Target, a winged helix-turn-helix domain-containing protein from Streptomyces: SVGVSSTVRPPLRYGDLELDETTYSVHRAGRTVELTPTEYALLRFLVRNAGRTVPKEQLLRHVWQYEHTPPESTVVETYISYLRRKLAALGPPLITTRRGVGYGLA

Starting binder, a nanobody: QVQLQESGGGLVQAGGSLRLSCAASGTISSDYMWGWYRQAPGKQREWVAGIDSDGETYYADFVKGRFTISRDNAKNTVFLQMNSLKPEDTAVYYCNRRLESIPSRKGPWGKGTQVTVSS

Folding the sequences together gives this model.
């Protein structure tokens, strides 16, 4: 195989999204999308779980390191909205909502 | 299968405005996500704008600021107000509707409505 060093990894891909796990850069349809570190972490987690609906509690644990879901937290909803808006600049919405269950990439 | 009927297109001079409408047959619900797409001759269909079930609006970067998407759930209708039109906006415009829990789909598509912007 190509002797790919530990510093070079294949990017994560979903549809027209490409996430470079070395540089933490994101492209949609070949164009750069500027994400904050939290937005990147959220998107990466959704991509790694593509095909599944990810519960809000799981997102809180893995993206925000919360051990328990606060009853009235809206941080997940807020960051999903930020991510949707940034990604929509370059294509139709990718992130699905299953109300009462969670979020995903189908 | 839902039927989609776009209207409101026409010939307009650069700098002008048009308002597109799209009516869907079938179930009236606020759970739908709506989108507008366009296709110029010889090009692939491209995303223009969308509105989700919560009423949040989304725009492709090339149209942000000039177009406004809105909807009337009671009439099962989505609209696209297009201002400051440019010759580059010349295309057939299509709407699309889907449940938000279902991923984006390629179709079904209506016949579309022609928008022609003269310089």
């Amino acid at each position: 195989s190509v002797g790919v060093s530990s510093t070079v990894r294949p990017p994560l891909r979903y549809g027209d999204l490409e996430l470079d796990e070395t540089t933490y850069s994101v492209h949609r349809a070949g164009r750069t999308v500027e994400l904050t570190p939290t937005e990147y972490a959220l998107l990466r987690f959704l991509v790694r779980n593509a095909g599944r609906t990810v519960p809000k509690e799981q997102l809180l644990r893995h993206v925000w390191q919360y051990e328990h879901t606060p009853p009235e937290s809206t941080v997940v909803e807020t960051y999903i909205s930020y991510l949707r808006r940034k990604l929509a600049a370059l294509g139709p919405p990718l992130i699905t909502t299953r109300r009462g269950v969670g979020y995903g990439l189908a | 299968q839902v039927q989609l009927q776009e209207s409101g297109g026409g010939l307009v001079q650069a700098g002008g405005s048009l308002r597109l409408s799209c009516a869907a047959s079938g179930t009236i619900s606020s759970d739908y996500m709506w989108g507008w797409y366009r296709q110029a001759p010889g090009k692939q269909r491209e995303w223009v704008a969308g509105i989700d079930s919560d009423g949040e609006t989304y725009y492709a970067d090339f149209v942000k600021g000039r177009f406004t998407i809105s909807r009337d759930n009671a009439k099962n209708t989505v609209f696209l107000q297009m201002n400051s039109l440019k010759p580059e906006d010349t295309a057939v415009y299509y709407c699309n509707r889907r449940l938000e829990s279902i991923p984006s789909r390629k179709g079904p598509w209506g016949k579309g409505t022609q928008v022609t912007v003269s310089s």

The site spanned a target helix carrying Arg84, Arg85 and Ala88, a loop containing Pro92 and Pro93, and a strand leading to Arg99. The binder met the arginines with acidic side chains from its CDR2 and CDR3 loops, and the prolines with Met33 and Trp47. Both chains are numbered sequentially, without an antibody numbering scheme.

Every structure and binding verdict here came from computation, not experiment. Each step made replacements in the template, the best binder so far, and was compared with it.

## Step 1: positions 54, 57, 58 and 103

The replacements were Asp54 to Gln, Thr57 to Tyr and Tyr58 to Glu in CDR2, and Pro103 to Val in CDR3. On the target, Asp54 had formed a salt bridge with Arg99, Thr57 had grazed Arg85, Tyr58 had lain against Arg84, Arg85 and Ala88, and Pro103 against Ala106. The result was a large predicted loss, with no reliable binding pose. Removing both a charge pair and an aromatic contact may have been responsible.

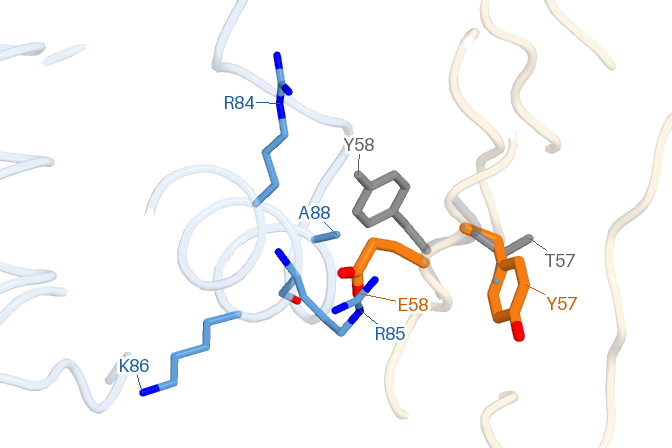
Tyr58 to Glu and Thr57 to Tyr, overlaid on the template near target Arg84, Arg85 and Ala88, with old side chains gray, new ones orange and target residues blue. Here and below, any dashes link polar atoms that lie close in one sampled model; only those that persist from model to model count as bonds in the text.

## Step 2: positions 54 and 101

Asp54, the partner of target Arg99, became Tyr, while CDR3's Ser101, which brushed target Thr96 and Thr97, became Pro. The pair was expected to hurt badly, and no convincing complex emerged. Tyrosine lacks the charge and proline restricts the backbone, so either could have contributed.

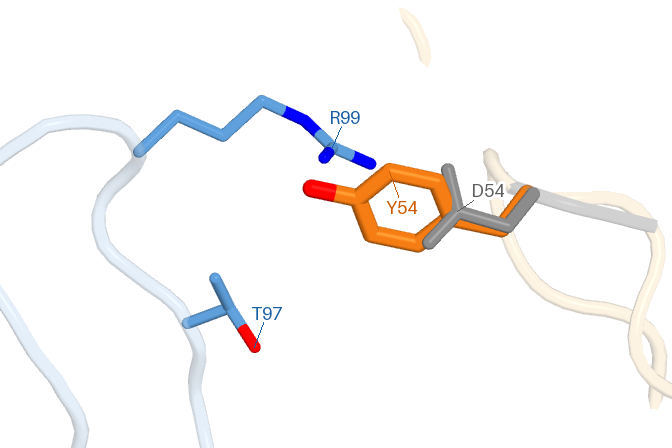
Asp54 to Tyr, overlaid near target Thr97 and Arg99.

## Step 3: position 54

Asp54 to Tyr was tested alone, at the salt bridge with target Arg99. It gave a large predicted loss and an uncertain pose. This replacement therefore sufficed without Pro101, probably because a bulky neutral ring cannot stand in for a compact carboxylate.

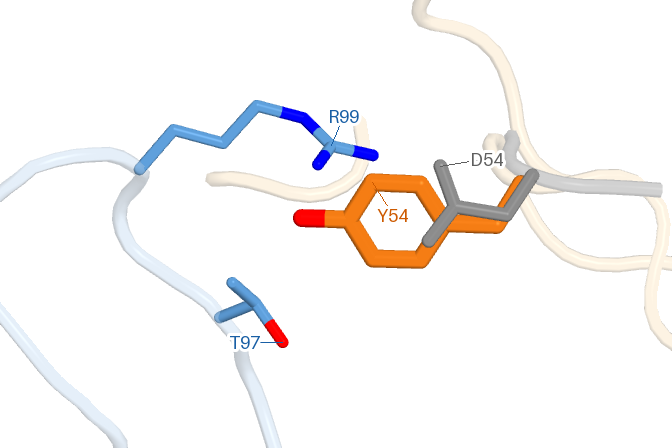
Asp54 to Tyr, overlaid beside target Arg99 and Thr97.

## Step 4: position 100

Glu100 to Ser changed a CDR3 residue that had paired with target Arg84 and Arg99 and rested on Thr97. A large predicted loss followed, leaving the binder's placement unresolved. Serine was presumably too short, and without the charge, to engage those arginines.

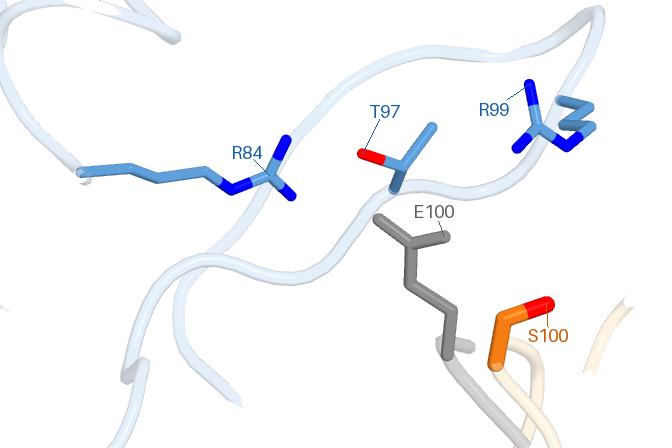
Glu100 to Ser, overlaid near target Arg84, Thr97 and Arg99.

## Step 5: positions 53, 54, 59 and 103

Ser53 to Trp, Asp54 to Glu, Tyr59 to Trp and Pro103 to Phe came together. Ser53 had hydrogen-bonded to target Arg99 alongside Asp54, Tyr59 had skimmed Ala88 and Ala89, and Pro103 had met Ala106. The set was expected to hurt greatly and yielded no dependable pose. The charge at 54 survived, but every side chain grew, suggesting crowding.

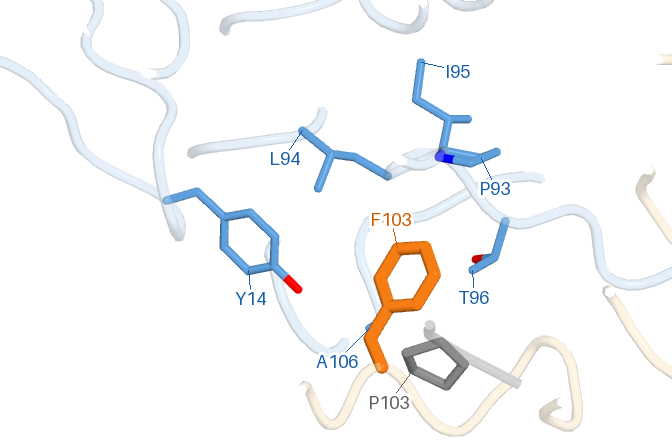
Pro103 to Phe near target Pro93, Thr96 and Ala106.

## Step 6: positions 54, 56, 58 and 104

This step combined Asp54 to Glu, Glu56 to Leu, Tyr58 to Gly and Ser104 to Gly. On the target, Asp54 had paired with Arg99 and Glu56 with Arg85, while Tyr58 covered the helix and Ser104 grazed Pro93. The predicted loss was large, with no trustworthy pose. Leucine and glycine probably left little to hold the helix.

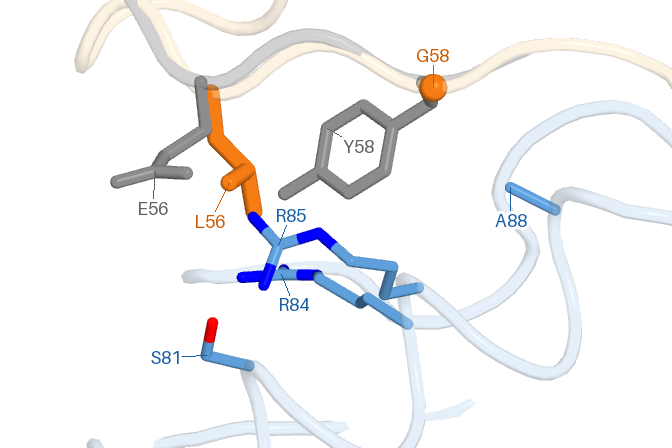
Tyr58 to Gly and Glu56 to Leu, overlaid near target Arg84, Arg85 and Ala88.

## Step 7: position 56

Glu56 to Trp altered only the salt-bridge partner of target Arg85. It was expected to hurt severely, and the binder could not be placed with confidence. Tryptophan can stack on arginine, but here that apparently could not substitute for a negative charge.

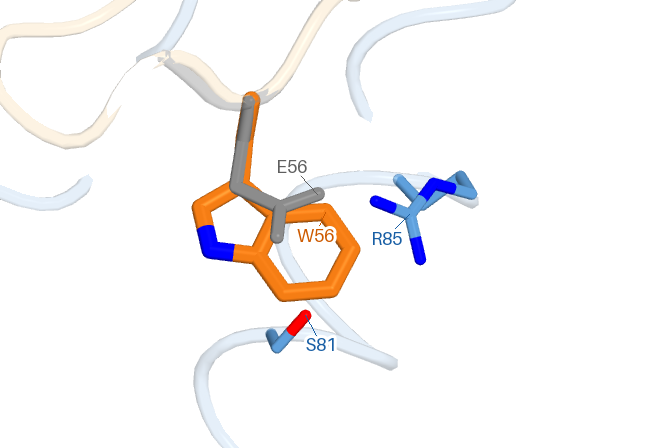
Glu56 to Trp, overlaid near target Ser81 and Arg85.

## Step 8: positions 58, 100, 101 and 103

Tyr58 to Leu accompanied Glu100 to Tyr, Ser101 to Gln and Pro103 to Ala. The old residues had touched, respectively, the target's helix, Arg84 and Arg99, the strand threonines, and Ala106. Together they brought a large predicted loss and no settled pose. Losing Glu100 was a plausible cause, given step 4, though not an isolated one.

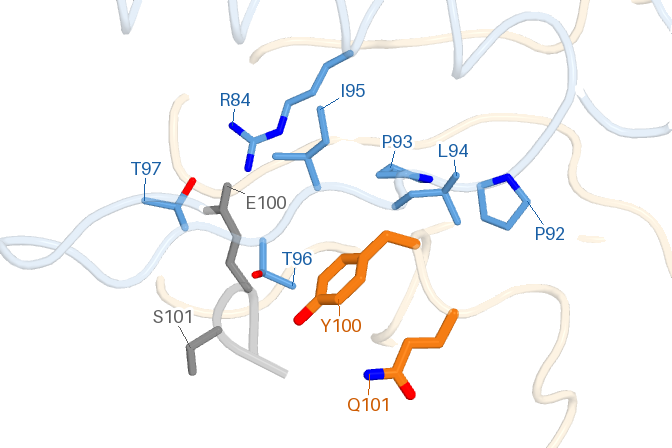
Glu100 to Tyr and Ser101 to Gln, overlaid near target Arg84, Thr96 and Thr97.

## Step 9: positions 58 and 100

Tyr58 to Phe removed a hydroxyl from the ring on the target helix, and Glu100 to Tyr replaced the acid between target Arg84 and Arg99. The predicted loss was large, and the pose unreliable. Keeping a ring at 58 was evidently not enough, perhaps because the charge at 100 was gone.

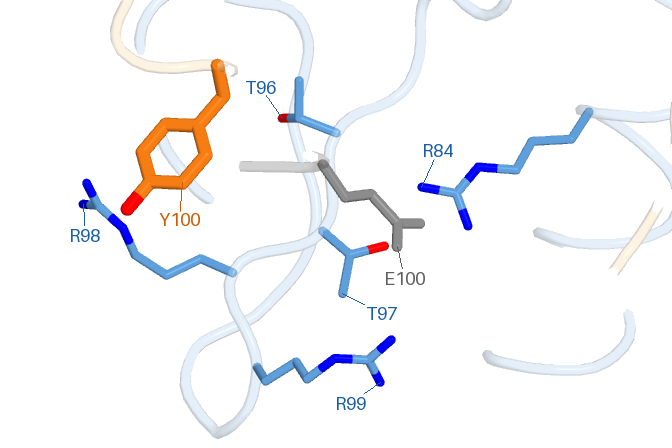
Glu100 to Tyr, overlaid near target Arg84, Thr97 and Arg99.

## Step 10: positions 53 and 58

Ser53, hydrogen-bonded to target Arg99, and Tyr58, lying on the helix, both became Phe. This was expected to hurt, though less drastically, and again no credible pose appeared. Either missing hydroxyl, or the bulk at 53, could have mattered.

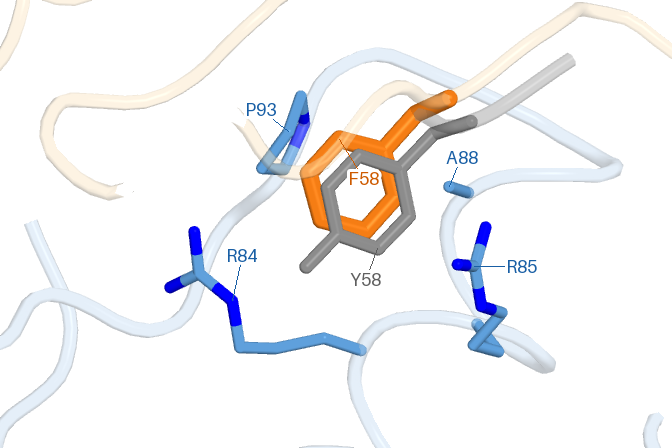
Tyr58 to Phe near target Arg84, Arg85 and Ala88.

## Step 11: positions 53, 56, 101 and 102

The replacements were Ser53 to Asp, Glu56 to Gln, Ser101 to Arg and Ile102 to Pro. Ser53 and Glu56 had engaged target Arg99 and Arg85, while the others lightly touched the strand. A large predicted loss left the starting binder as the template. No pose was reliable, but neutralizing 56 and adding a positive charge near target arginines were both suspects.

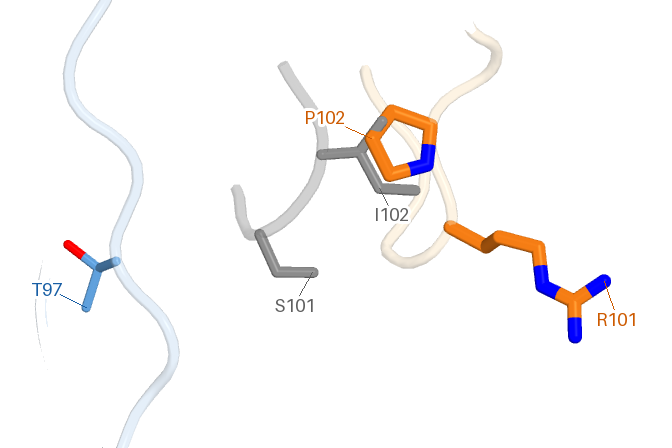
Ser101 to Arg and Ile102 to Pro, overlaid near target Thr97.

## Step 12: positions 98 and 106

In CDR3, Arg98 became Trp and Lys106 became Ser. The binder's Arg98 had just reached target Pro93, and Lys106 had no stable contact. The pair gave a large predicted gain and became the template. Trp98 packed against Pro93, while Ser106 stayed clear. Aromatic rings suit proline's flat, nonpolar face, but shedding two positive charges near an arginine-rich site may also have helped.

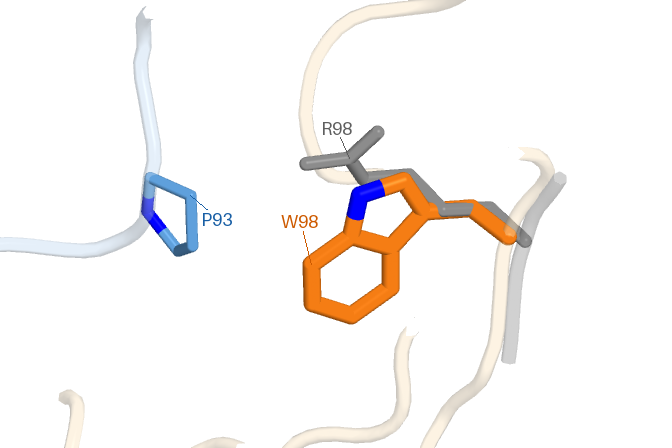
Binder Arg98 to Trp beside target Pro93.

## Step 13: positions 28, 33, 53 and 104

Ile28 to Thr and Met33 to Trp in CDR1 joined Ser53 to Thr and Ser104 to Pro. Ile28 had no lasting target contact, Met33 had rested on Pro93, Ser53 had bonded to Arg99, and Ser104 had brushed Pro92 and Pro93. The set was expected to help and was carried forward.

Trp33 touched both Arg84 and Pro93, Pro104 packed on Pro93, Thr53 kept the hydrogen bond, and Thr28 remained uninvolved. Glu56 also gained a hydrogen bond to target Ser81. Fuller enclosure of Pro93 was a likely benefit, although no replacement was tested alone.

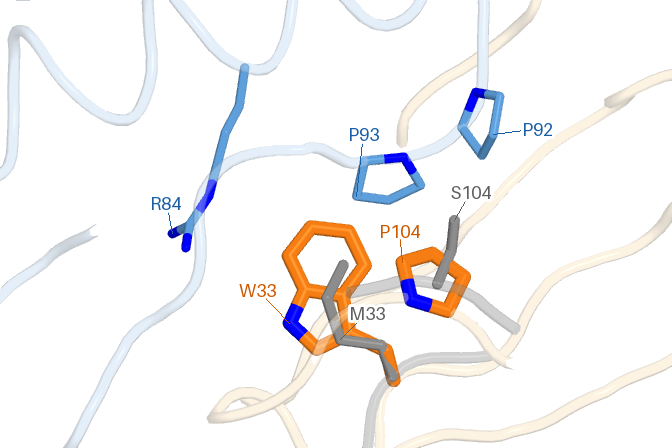
Met33 to Trp and Ser104 to Pro near target Arg84, Pro92 and Pro93.

## Step 14: positions 53 and 100

Thr53 to Tyr and Glu100 to Gln changed partners of target Arg99, held by a hydrogen bond and a salt bridge respectively. Glu100 had also packed on Thr97 and bonded to its backbone. The outcome was a large predicted loss. Tyr53 merely leaned on Arg99, Gln100 retained only the Thr97 contacts, and Asp54's salt bridge and Ser101's backbone bond to Thr97 vanished. Binder Asp31 picked up Arg99, apparently without compensating.

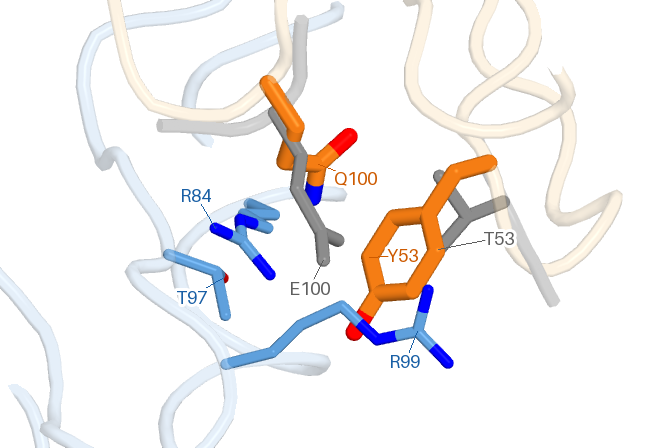
Glu100 to Gln and Thr53 to Tyr near target Arg84, Thr97 and Arg99.

## Step 15: position 56

Glu56 to Asp shortened the acid that reached target Ser81 and Arg85. Predicted binding was essentially unchanged, and the template kept Glu56. Asp56 preserved the salt bridge but not the Ser81 hydrogen bond, suggesting that charge mattered more than length.

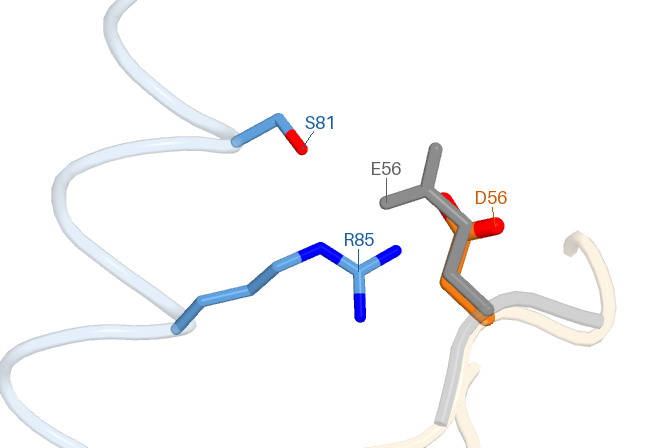
Glu56 to Asp near target Ser81 and Arg85.

## Step 16: position 102

Ile102 to Arg replaced a residue that grazed target Thr96. This produced a predicted gain and entered the template. Arg102 touched Thr96 just as lightly, so the contacts did not explain the result.

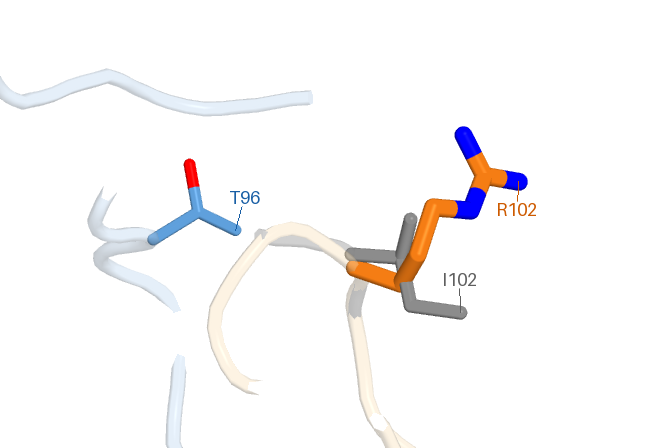
Ile102 to Arg beside target Thr96.

## Step 17: positions 53, 58, 59 and 101

Thr53 to Ser, Tyr58 to Phe, Tyr59 to Phe and Ser101 to Ala were combined. On the target, Thr53 had bonded to Arg99, the tyrosines had faced the helix, and Ser101 had packed on Arg98 and bonded to Thr97's backbone. The combination was expected to hurt considerably. The CDR2 replacements kept their contacts, but Ala101 touched only Thr96, and Glu100 lost its salt bridge and packing. CDR3 may have shifted along the strand.

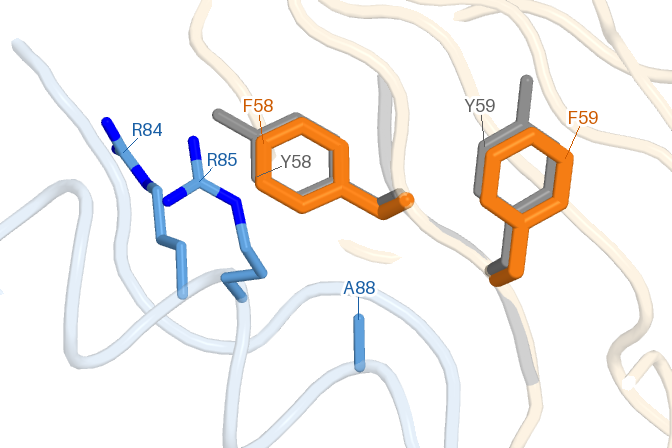
Tyr58 to Phe and Tyr59 to Phe near target Arg84, Arg85 and Ala88.

## Step 18: position 100

Glu100 to Asn changed the residue spanning target Thr97 and Arg99. There was a clear predicted loss. Asn100 kept only the backbone hydrogen bond to Thr97, implying that the long, charged side chain had added something the backbone could not.

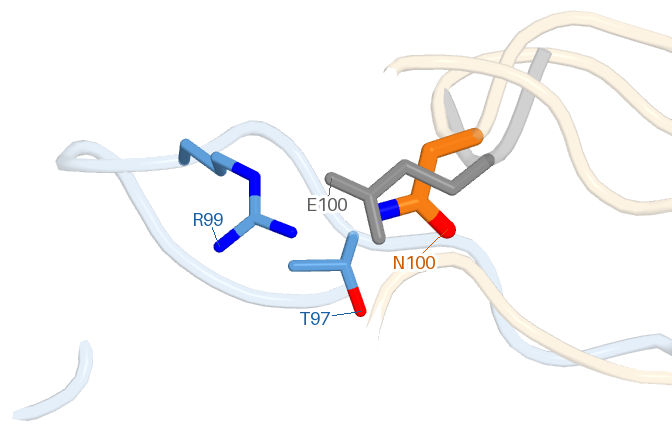
Glu100 to Asn near target Thr97 and Arg99.

## Step 19: positions 57 and 104

Thr57 to Pro and Pro104 to Gly replaced residues that had skimmed target Arg85 and packed on Pro93, respectively. A large predicted loss resulted. Neither new residue held a contact, Trp33 left Arg84, and hydrogen bonds from Trp47 to Gly91 and Thr53 to Arg99 disappeared. Altered backbone flexibility in either loop may have disturbed the wider fit.

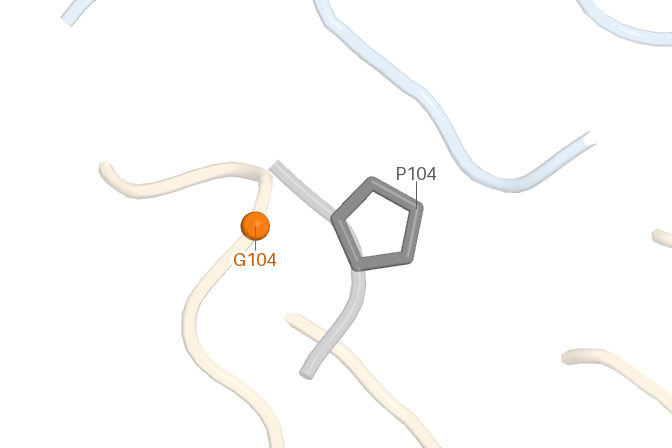
Pro104 to Gly, with the old binder laid onto the new pose and no target residue close enough to draw.

## What the target wants

The best design came from step 16 and included the replacements from steps 12 and 13. It was a large predicted gain over the start, with a confidently modelled interface.

Final binder: QVQLQESGGGLVQAGGSLRLSCAASGTTSSDYWWGWYRQAPGKQREWVAGIDTDGETYYADFVKGRFTISRDNAKNTVFLQMNSLKPEDTAVYYCNRWLESRPPRSGPWGKGTQVTVSS

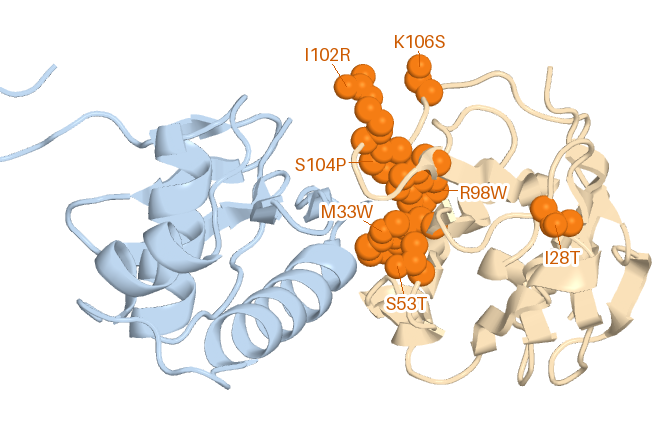
The final complex, with the target pale blue, the binder pale orange and side chains differing from the start as orange spheres.

The predictions favored acids facing the target's arginines: Asp54 and Glu100 at Arg99, and Glu or Asp at 56 for Arg85. A small hydroxyl side chain at 53 supplemented the hold on Arg99, and framework Asp61, never varied, paired with target Arg31.

They also favored surrounding target Pro93 with rings, namely Trp33, Trp47, Trp98 and Pro104. Tyr58 covered the target helix, Pro103 met Ala106, and the backbones of Glu100 and Ser101 bonded to target Thr97. Arg102 was preferred for reasons the contacts left unclear.

The clearest thing to avoid was a neutral residue at 54, 56 or 100, each of which was expected to hurt even alone. Bulky rings at 53, replacements of Tyr58 or Ser101, and glycine at 104 also accompanied predicted losses, but only in combinations, so those cautions are less certain.